Mutating a minibinder against orotate phosphoribosyltransferase

Target, orotate phosphoribosyltransferase from Chloroflexota: MPVDPEVIEALRASGAYLEGHFQLTSGRHSGQYLEKFNLLQWPQYTELVCKKMAEHGRSFAPATIAGPTTGGVLLAYEVARQLGVRGIFCESDDAGGRSFQRGFKLQPGERVMIVDDIVTTGGSLVDTIEAVRKAGGEPVCVSAIADRTGGKVQFGDVPFIPATEVVMESYPGDDCPLCKQGVPLKVT

Starting binder: QEKYDIYLAHRAKAKALLLQIKNPEIRRRAMDEAKKYPGQNPDLANEDLSARIVEMMEEYVAEDAAQ

Predicted starting complex, target first:
Amino acid sequence: MPVDPEVIEALRASGAYLEGHFQLTSGRHSGQYLEKFNLLQWPQYTELVCKKMAEHGRSFAPATIAGPTTGGVLLAYEVARQLGVRGIFCESDDAGGRSFQRGFKLQPGERVMIVDDIVTTGGSLVDTIEAVRKAGGEPVCVSAIADRTGGKVQFGDVPFIPATEVVMESYPGDDCPLCKQGVPLKVT
Amino acid sequence: QEKYDIYLAHRAKAKALLLQIKNPEIRRRAMDEAKKYPGQNPDLANEDLSARIVEMMEEYVAEDAAQ
């Protein structure tokens, strides 16, 4: 999947895609950091990135856009607005998965496009796919603002088309070239 | 598709094991450690990560049972 320069620029301009020297919660170091709500708080940037996801999803003719809480709520709303359909969201349940709450219902076989912000492991998207199927719907495609996995994460027979790939390198904290170069470390 | 199905089976097993943990502090630690594990091991494929997480959950179930 290629890098989309327009999406990357939106991430940079909003402050969501940062370059520097970061200590991640894993303890690993990276020259990049994604702070998604720096983008998602701005409707104009959210609209721009959702246009890419809506373009990818249009040919799948979804009747509903769904996303996991929390960033997926905003994205499902905006992609749904652009496609002229409804947007819903799923939340964590007591069984370690996700479900559609708030009275949301799906018709049997209802075509659902699934959206999220940043794909790292894809676990919440797997839970969202399962939630759609349990509710009687058909997950027809998955999109996200950014895939940082290099395409390593896929969702079986459900197509995944992110708005952009994001290259993010990480290093062990005790073997980091940015440390060797003396770049000041920011703990995230 | 075969690797994806293995991954899904592991996720289901890990969720079932998590629900067996009765002590809320042990359950919280189990969830926290499982959440951090993928970022600590960026080179592992999802089916390998999930297999290790199942092993972690089995250990926490054993810890809970010893309480």
């Amino acid at each position: 999947m290629p890098v989309d320069p327009e999406v990357i620029e939106a991430l940079r301009a909003s402050g969501a895609y940062l370059e520097g020297h970061f200590q991640l919660t894993s303890g690993r170091h990276s020259g990049q950091y994604l702070e998604k709500f720096n983008l998602l708080q701005w409707p104009q940037y959210t609209e721009l990135v959702c246009k890419k996801m809506a373009e990818h999803g249009r040919s799948f003719a979804p009747a509903t856009i769904a996303g996991p809480t929390t960033g997926g709520v905003l994205l499902a709303y905006e992609v749904a607005r652009q496609l002229g359909v409804r947007g819903i969201f799923c939340e964590s349940d007591d069984a370690g998965g996700r479900s559609f709450q708030r009275g949301f219902k799906l018709q049997p076989g209802e075509r659902v496009m699934i959206v999220d912000d940043i794909v790292t492991t894809g676990g919440s998207l797997v839970d969202t796919i399962e939630a759609v199927r349990k509710a009687g719907g058909e997950p027809v495609c998955v999109s996200a603002i950014a895939d940082r996995t290099g395409g390593k994460v896929q969702f079986g027979d459900v197509p995944f088309i992110p708005a952009t790939e994001v290259v993010m390198e990480s290093y062990p904290g005790d073997d980091c070239p940015l440390c060797k170069q003396g770049v000041p470390l920011k703990v995230t | 598709q075969e690797k994806y199905d293995i991954y899904l089976a592991h996720r289901a097993k890990a969720k079932a094991l998590l629900l067996q943990i009765k002590n809320p502090e042990i359950r919280r630690r189990a969830m926290d450690e499982a959440k951090k594990y993928p970022g600590q091991n960026p080179d592992l494929a999802n089916e390998d990560l999930s297999a290790r997480i199942v092993e972690m959950m089995e250990e926490y179930v054993a810890e809970d049972a010893a309480q």

All structures and outcomes here are computed predictions, and none has been checked by experiment.

1. The binder's N-terminal Gln1 touches target Gly156 and hydrogen-bonds to the backbone of target Asp157, while Tyr4, in helix 1, rests against target Phe155 and Gly156. What do Gln1Arg and Tyr4Phe do together? Prediction: The modelled interaction gets weaker, so the starting binder remains the parent sequence. Arg1 forms a salt bridge with Asp157 in place of the glutamine's contacts, and Phe4 keeps the tyrosine's partners. The lost backbone bond or the missing tyrosine hydroxyl may outweigh the new charge pair.

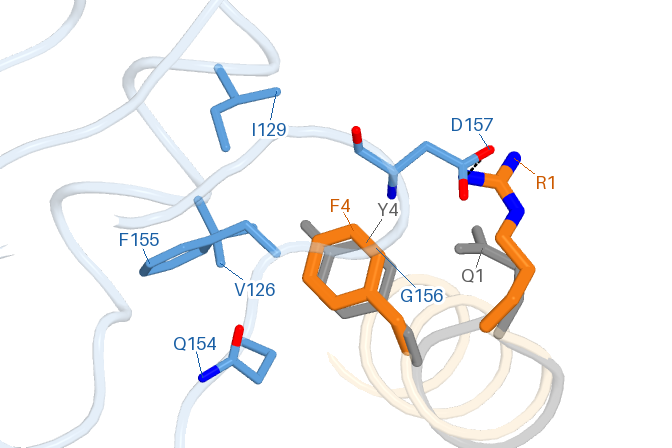
Gln1Arg and Tyr4Phe near target Phe155, Gly156 and Asp157, with old side chains in gray, new ones in orange and target residues in blue. In every panel, a dashed line is a polar contact in that particular model; the text goes by what most predictions agree on, which may be fewer bonds.

2. Binder Arg11, in helix 1, lies against target Gly123 and Val126, hydrogen-bonds to that glycine's backbone and forms a salt bridge with target Asp127. What happens when Arg11Gln accompanies Gln1Arg? Prediction: This variant is far less likely to bind, by the model, and is dropped. It has no reliable placement on the target. Glutamine is shorter than arginine and cannot form the salt bridge, a plausible cause, although Gln1Arg may contribute.

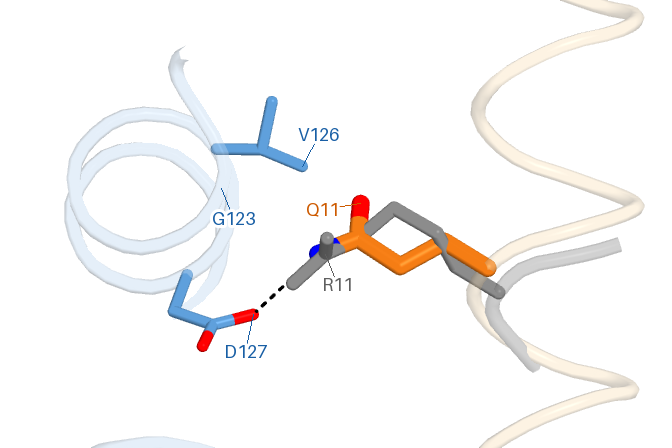
Arg11Gln beside target Gly123, Val126 and Asp127.

3. Gln40, in the binder's helix 2, touches Ser26 in a target loop. How does Gln40Leu fare? Prediction: Predicted binding is greatly reduced, and Gln40 stays. No dependable complex emerges, but a branched hydrocarbon may be ill suited to a spot beside a polar serine.

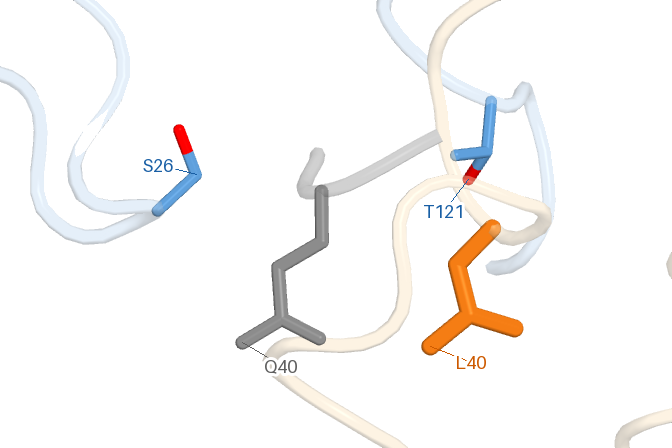
Gln40Leu overlaid on the parent's pose, near target Ser26 and Thr121.

4. In binder helix 1, Tyr4 meets target Phe155 and Gly156, and Leu19 meets target Ala95. What follows from Tyr4Ser with Leu19Thr? Prediction: The variant is a poorer predicted binder and is not kept. Ser4 makes no lasting contact, and Thr19 only grazes Ala95. Elsewhere, binder Asp43 gains a salt bridge with target Arg28, while binder Gln40 leaves target Ser26. Both new side chains are smaller and more polar, so lost packing is the likely cost.

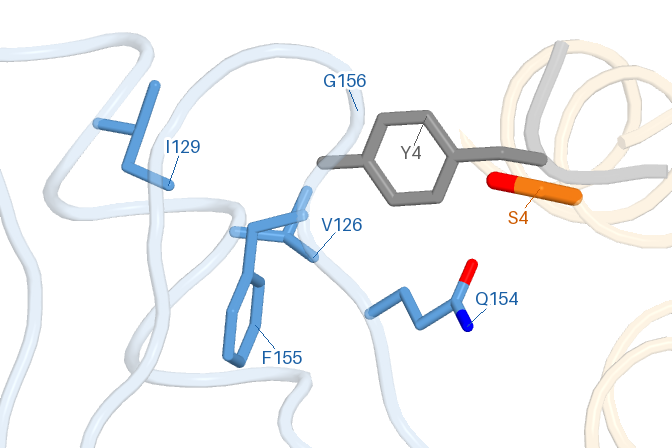
Tyr4Ser near target Phe155 and Gly156.

5. Binder Lys15, in helix 1, touches target Gly96 and pairs its charge with target Asp127. What if Lys15Tyr is combined with Tyr4Gln, which replaces the ring beside target Phe155? Prediction: The modelled interaction gets much weaker, and the parent sequence stands. The binder cannot be placed with confidence. Losing the positive charge near Asp127, the aromatic packing at position 4, or both could account for this.

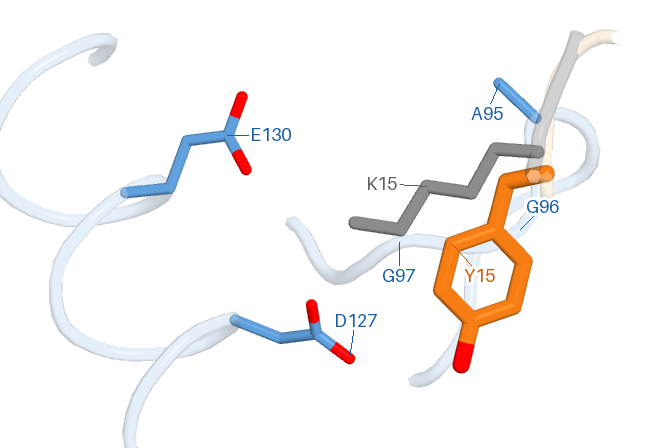
Lys15Tyr overlaid on the parent's pose, near target Gly96, Asp127 and Glu130.

6. Leu8, in binder helix 1, only brushes target Val126, whereas Arg11, a turn away, engages target Gly123, Val126 and Asp127. What is the effect of Leu8Phe with Arg11Tyr? Prediction: The result is a far poorer predicted binder with no well-defined bound position, and neither mutation is kept. Tyrosine cannot supply arginine's charge, and the added rings may also crowd the target helix.

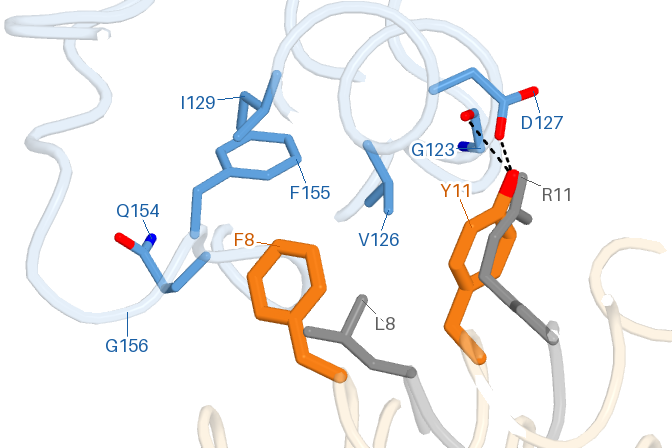
Leu8Phe and Arg11Tyr near target Gly123, Val126, Asp127 and Ile129.

7. What does Leu8Val do alone, at the same lightly touching position beside target Val126? Prediction: Predicted binding is improved, and this variant becomes the parent sequence. Val8 still only skims Val126, so the contacts do not explain the gain. A smaller nonpolar side chain may simply fit this edge of the interface more easily.

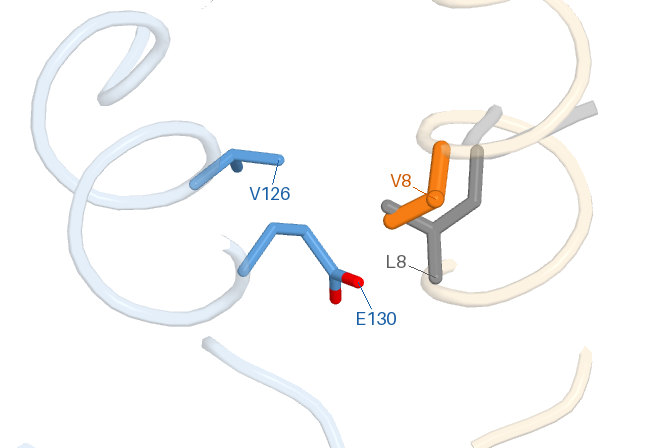
Leu8Val near target Val126 and Glu130.

8. Asn46, in binder helix 3, hydrogen-bonds to the backbone of target Thr121, and binder Arg11 pairs with target Asp127. How does the new parent sequence respond to Arg11Ser with Asn46Asp? Prediction: Binding becomes much less likely, by the model, and the variant is discarded. No trustworthy arrangement is found. Serine lacks arginine's reach and charge, and a charged aspartate side chain cannot donate a hydrogen bond as asparagine can, so either mutation could be responsible.

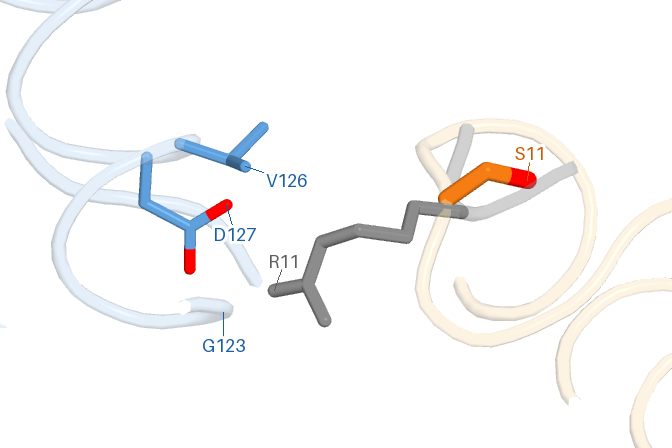
Arg11Ser overlaid on the parent's pose, beside target Gly123, Val126 and Asp127.

9. Binder Tyr7, in helix 1, leans on target Val126 and hydrogen-bonds to the backbone of target Thr121, while Tyr4 covers target Phe155 and Gly156. What comes of Tyr4Asp with Tyr7Leu? Prediction: Predicted binding is sharply reduced, so both tyrosines stay. The bound geometry is uncertain. Removing both rings probably strips away packing, and Asp4 may also be repelled by nearby target Asp157.

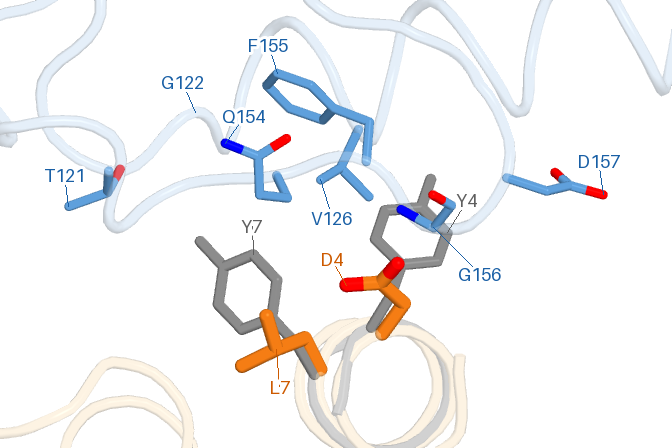
Tyr4Asp and Tyr7Leu overlaid on the parent's pose, near target Thr121, Val126, Phe155 and Asp157.

10. What happens when Tyr4Ser alone removes the binder's ring from target Phe155 and Gly156? Prediction: The modelled interaction gets far weaker, and Tyr4 is retained. The binder has no convincing placement, which suggests that this ring helps anchor it. The drop is larger than in variant 4, but that variant had Leu8 and Thr19, so the difference cannot be assigned to one position.

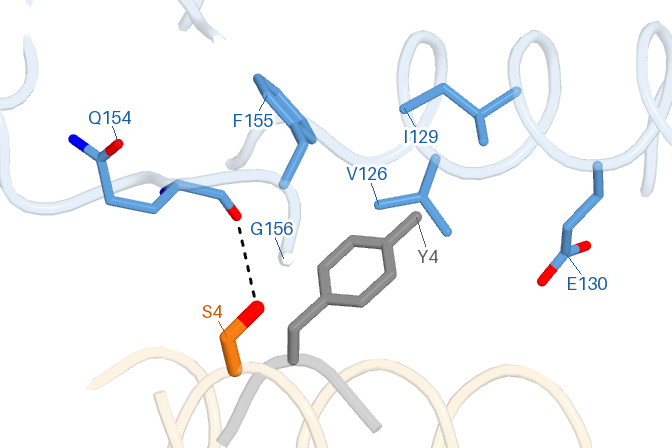
Tyr4Ser near target Val126, Phe155 and Gly156.

11. Pro42, in the loop between binder helices 2 and 3, sits against target Arg28. How does Pro42Asn fare? Prediction: It gives a much poorer predicted binder and is set aside. The binder shifts on the target, with Asn42 making a backbone hydrogen bond to target Arg148. Binder Tyr7 gains contacts with target Thr121 and Gly123, but Gln1 loses target Gly156 and Asp157, and Tyr4 loses target Phe155. Proline's rigidity may hold the loop in a shape that keeps the whole binder seated.

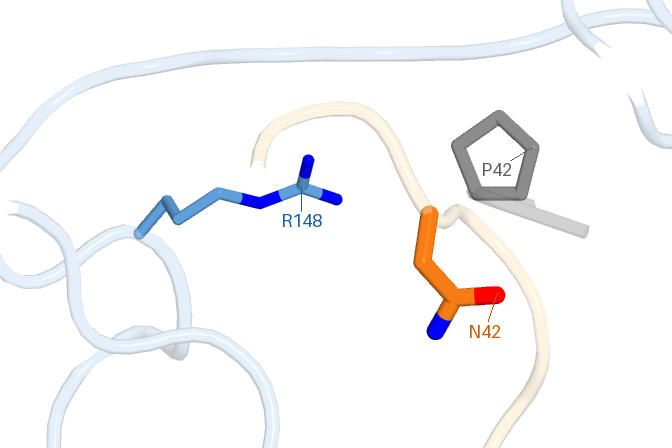
Pro42Asn near target Arg148, with the parent overlaid on the variant's pose.

12. Binder Gln1 contacts target Gly156 and the Asp157 backbone, and binder Tyr7 contacts target Val126 and the Thr121 backbone. What do Gln1His and Tyr7Trp do together? Prediction: This variant is more likely to bind, by the model, and takes over as the parent sequence. His1 touches and hydrogen-bonds to Asp157. Trp7 gives up the tyrosine's hydrogen bond but spreads across target Thr121, Gly122, Val126, Val153 and Phe155. The larger ring plausibly fills this mostly nonpolar patch better, although its effect cannot be separated from that of His1.

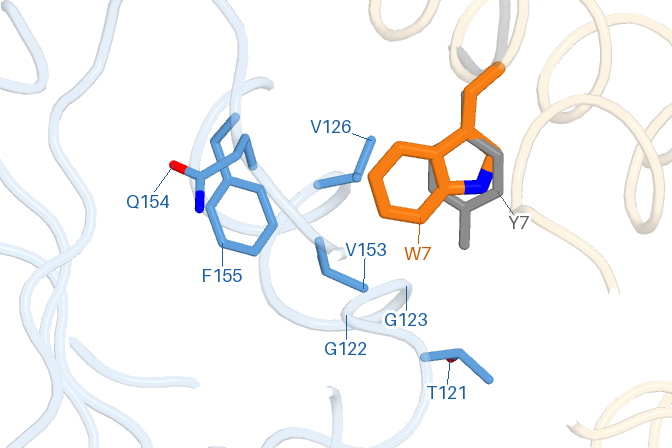
Tyr7Trp among target Thr121, Gly122, Val126, Val153 and Phe155.

13. In binder helix 2, Arg27 has no persistent contact with the target, and Pro38 rests on target Thr121. What results from Arg27His with Pro38Val? Prediction: The modelled interaction gets stronger, and both mutations join the parent sequence. His27 likewise has no regular partner on the target, and Val38 makes only glancing contact with Thr121, so the contacts offer no explanation. Either mutation might act through the binder's own fold.

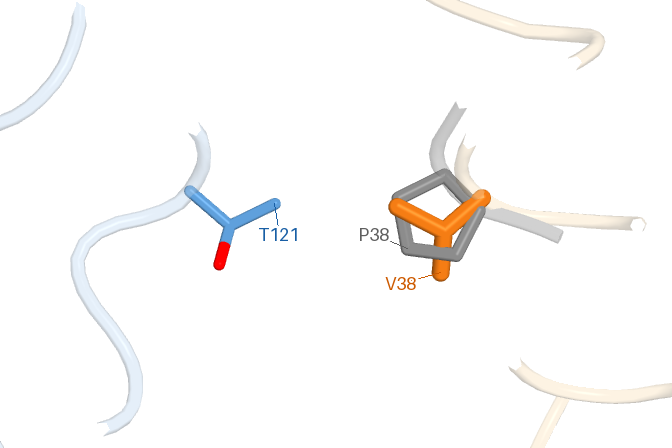
Pro38Val beside target Thr121.

14. Binder Arg11 bonds to target Asp127 and the Gly123 backbone, and binder Asn46 to the backbone of target Thr121. What is the effect of Arg11His with Asn46Phe? Prediction: Predicted binding is greatly reduced, and the parent sequence is kept. His11 still touches target Gly123 and Val126, but loses the backbone bond and trades the Asp127 salt bridge for a hydrogen bond. Phe46 lies against target Thr121 and Val153 without the asparagine's bond. Binder Val38 settles onto Thr121, while His1 loses its packing on target Asp157 and Trp7 loses target Val153 and Phe155. The missing polar bonds probably matter, and Phe46 may also compete with Trp7 for space.

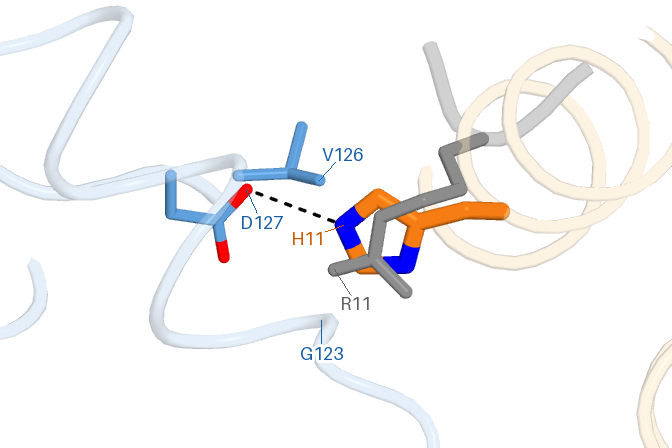
Arg11His beside target Gly123, Val126 and Asp127.

15. Binder Val8 lightly touches target Val126 and Glu130. What does Val8Thr, which swaps a methyl group for a hydroxyl, do here? Prediction: The variant is far less likely to bind, by the model, so Val8 stays. No reliable complex is obtained, and such faint contacts hardly explain so large a drop. Since the two side chains are similar in shape, the position may need to be nonpolar.

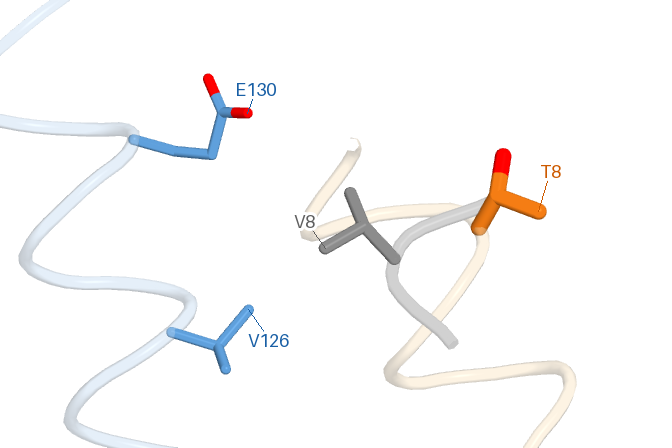
Val8Thr near target Val126 and Glu130.

The best design is variant 13, a far better predicted binder than the starting sequence, with a confidently modelled interface. It carries Gln1His, Tyr7Trp, Leu8Val, Arg27His and Pro38Val.

Final sequence: HEKYDIWVAHRAKAKALLLQIKNPEIHRRAMDEAKKYVGQNPDLANEDLSARIVEMMEEYVAEDAAQ

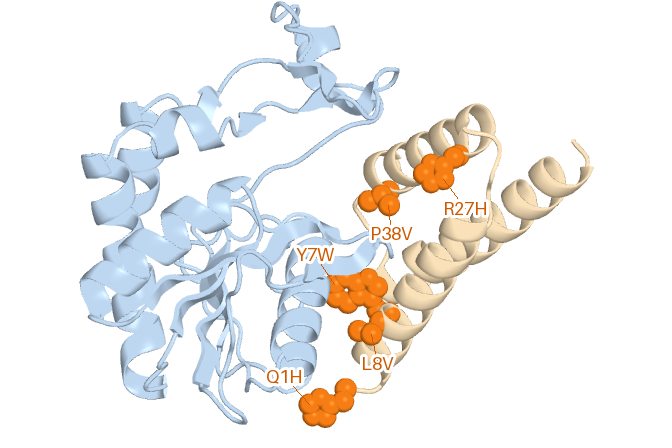
The whole final complex, with the target in pale blue, the binder in pale orange and side chains that differ from the start as orange spheres.

For this target, the predictions favor a binder whose helix 1 combines aromatic packing with positive charge. Tyr4 covers target Phe155 and Gly156, Trp7 spans the patch around target Val126, Val153 and Phe155, and Arg11 and Lys15 both pair with target Asp127. Every replacement of these basic residues goes with much weaker predicted binding, though always alongside another mutation. Position 8 does best with small, nonpolar valine. At the ends of this stretch, His1 lies against target Gly156 and Asp157, and Leu19 against target Ala95.

Beyond helix 1, the predictions favor Pro42 against target Arg28, Asn46 bonded to the backbone of target Thr121, and glutamine over leucine at binder position 40. His27 and Val38 are supported only as a pair, as are His1 and Trp7. The changes to avoid, by the model, are removing the ring at position 4, giving up the positive charges facing Asp127, making position 8 polar and replacing the loop proline. A new salt bridge or hydrogen bond need not improve predicted binding when existing contacts are lost along with it.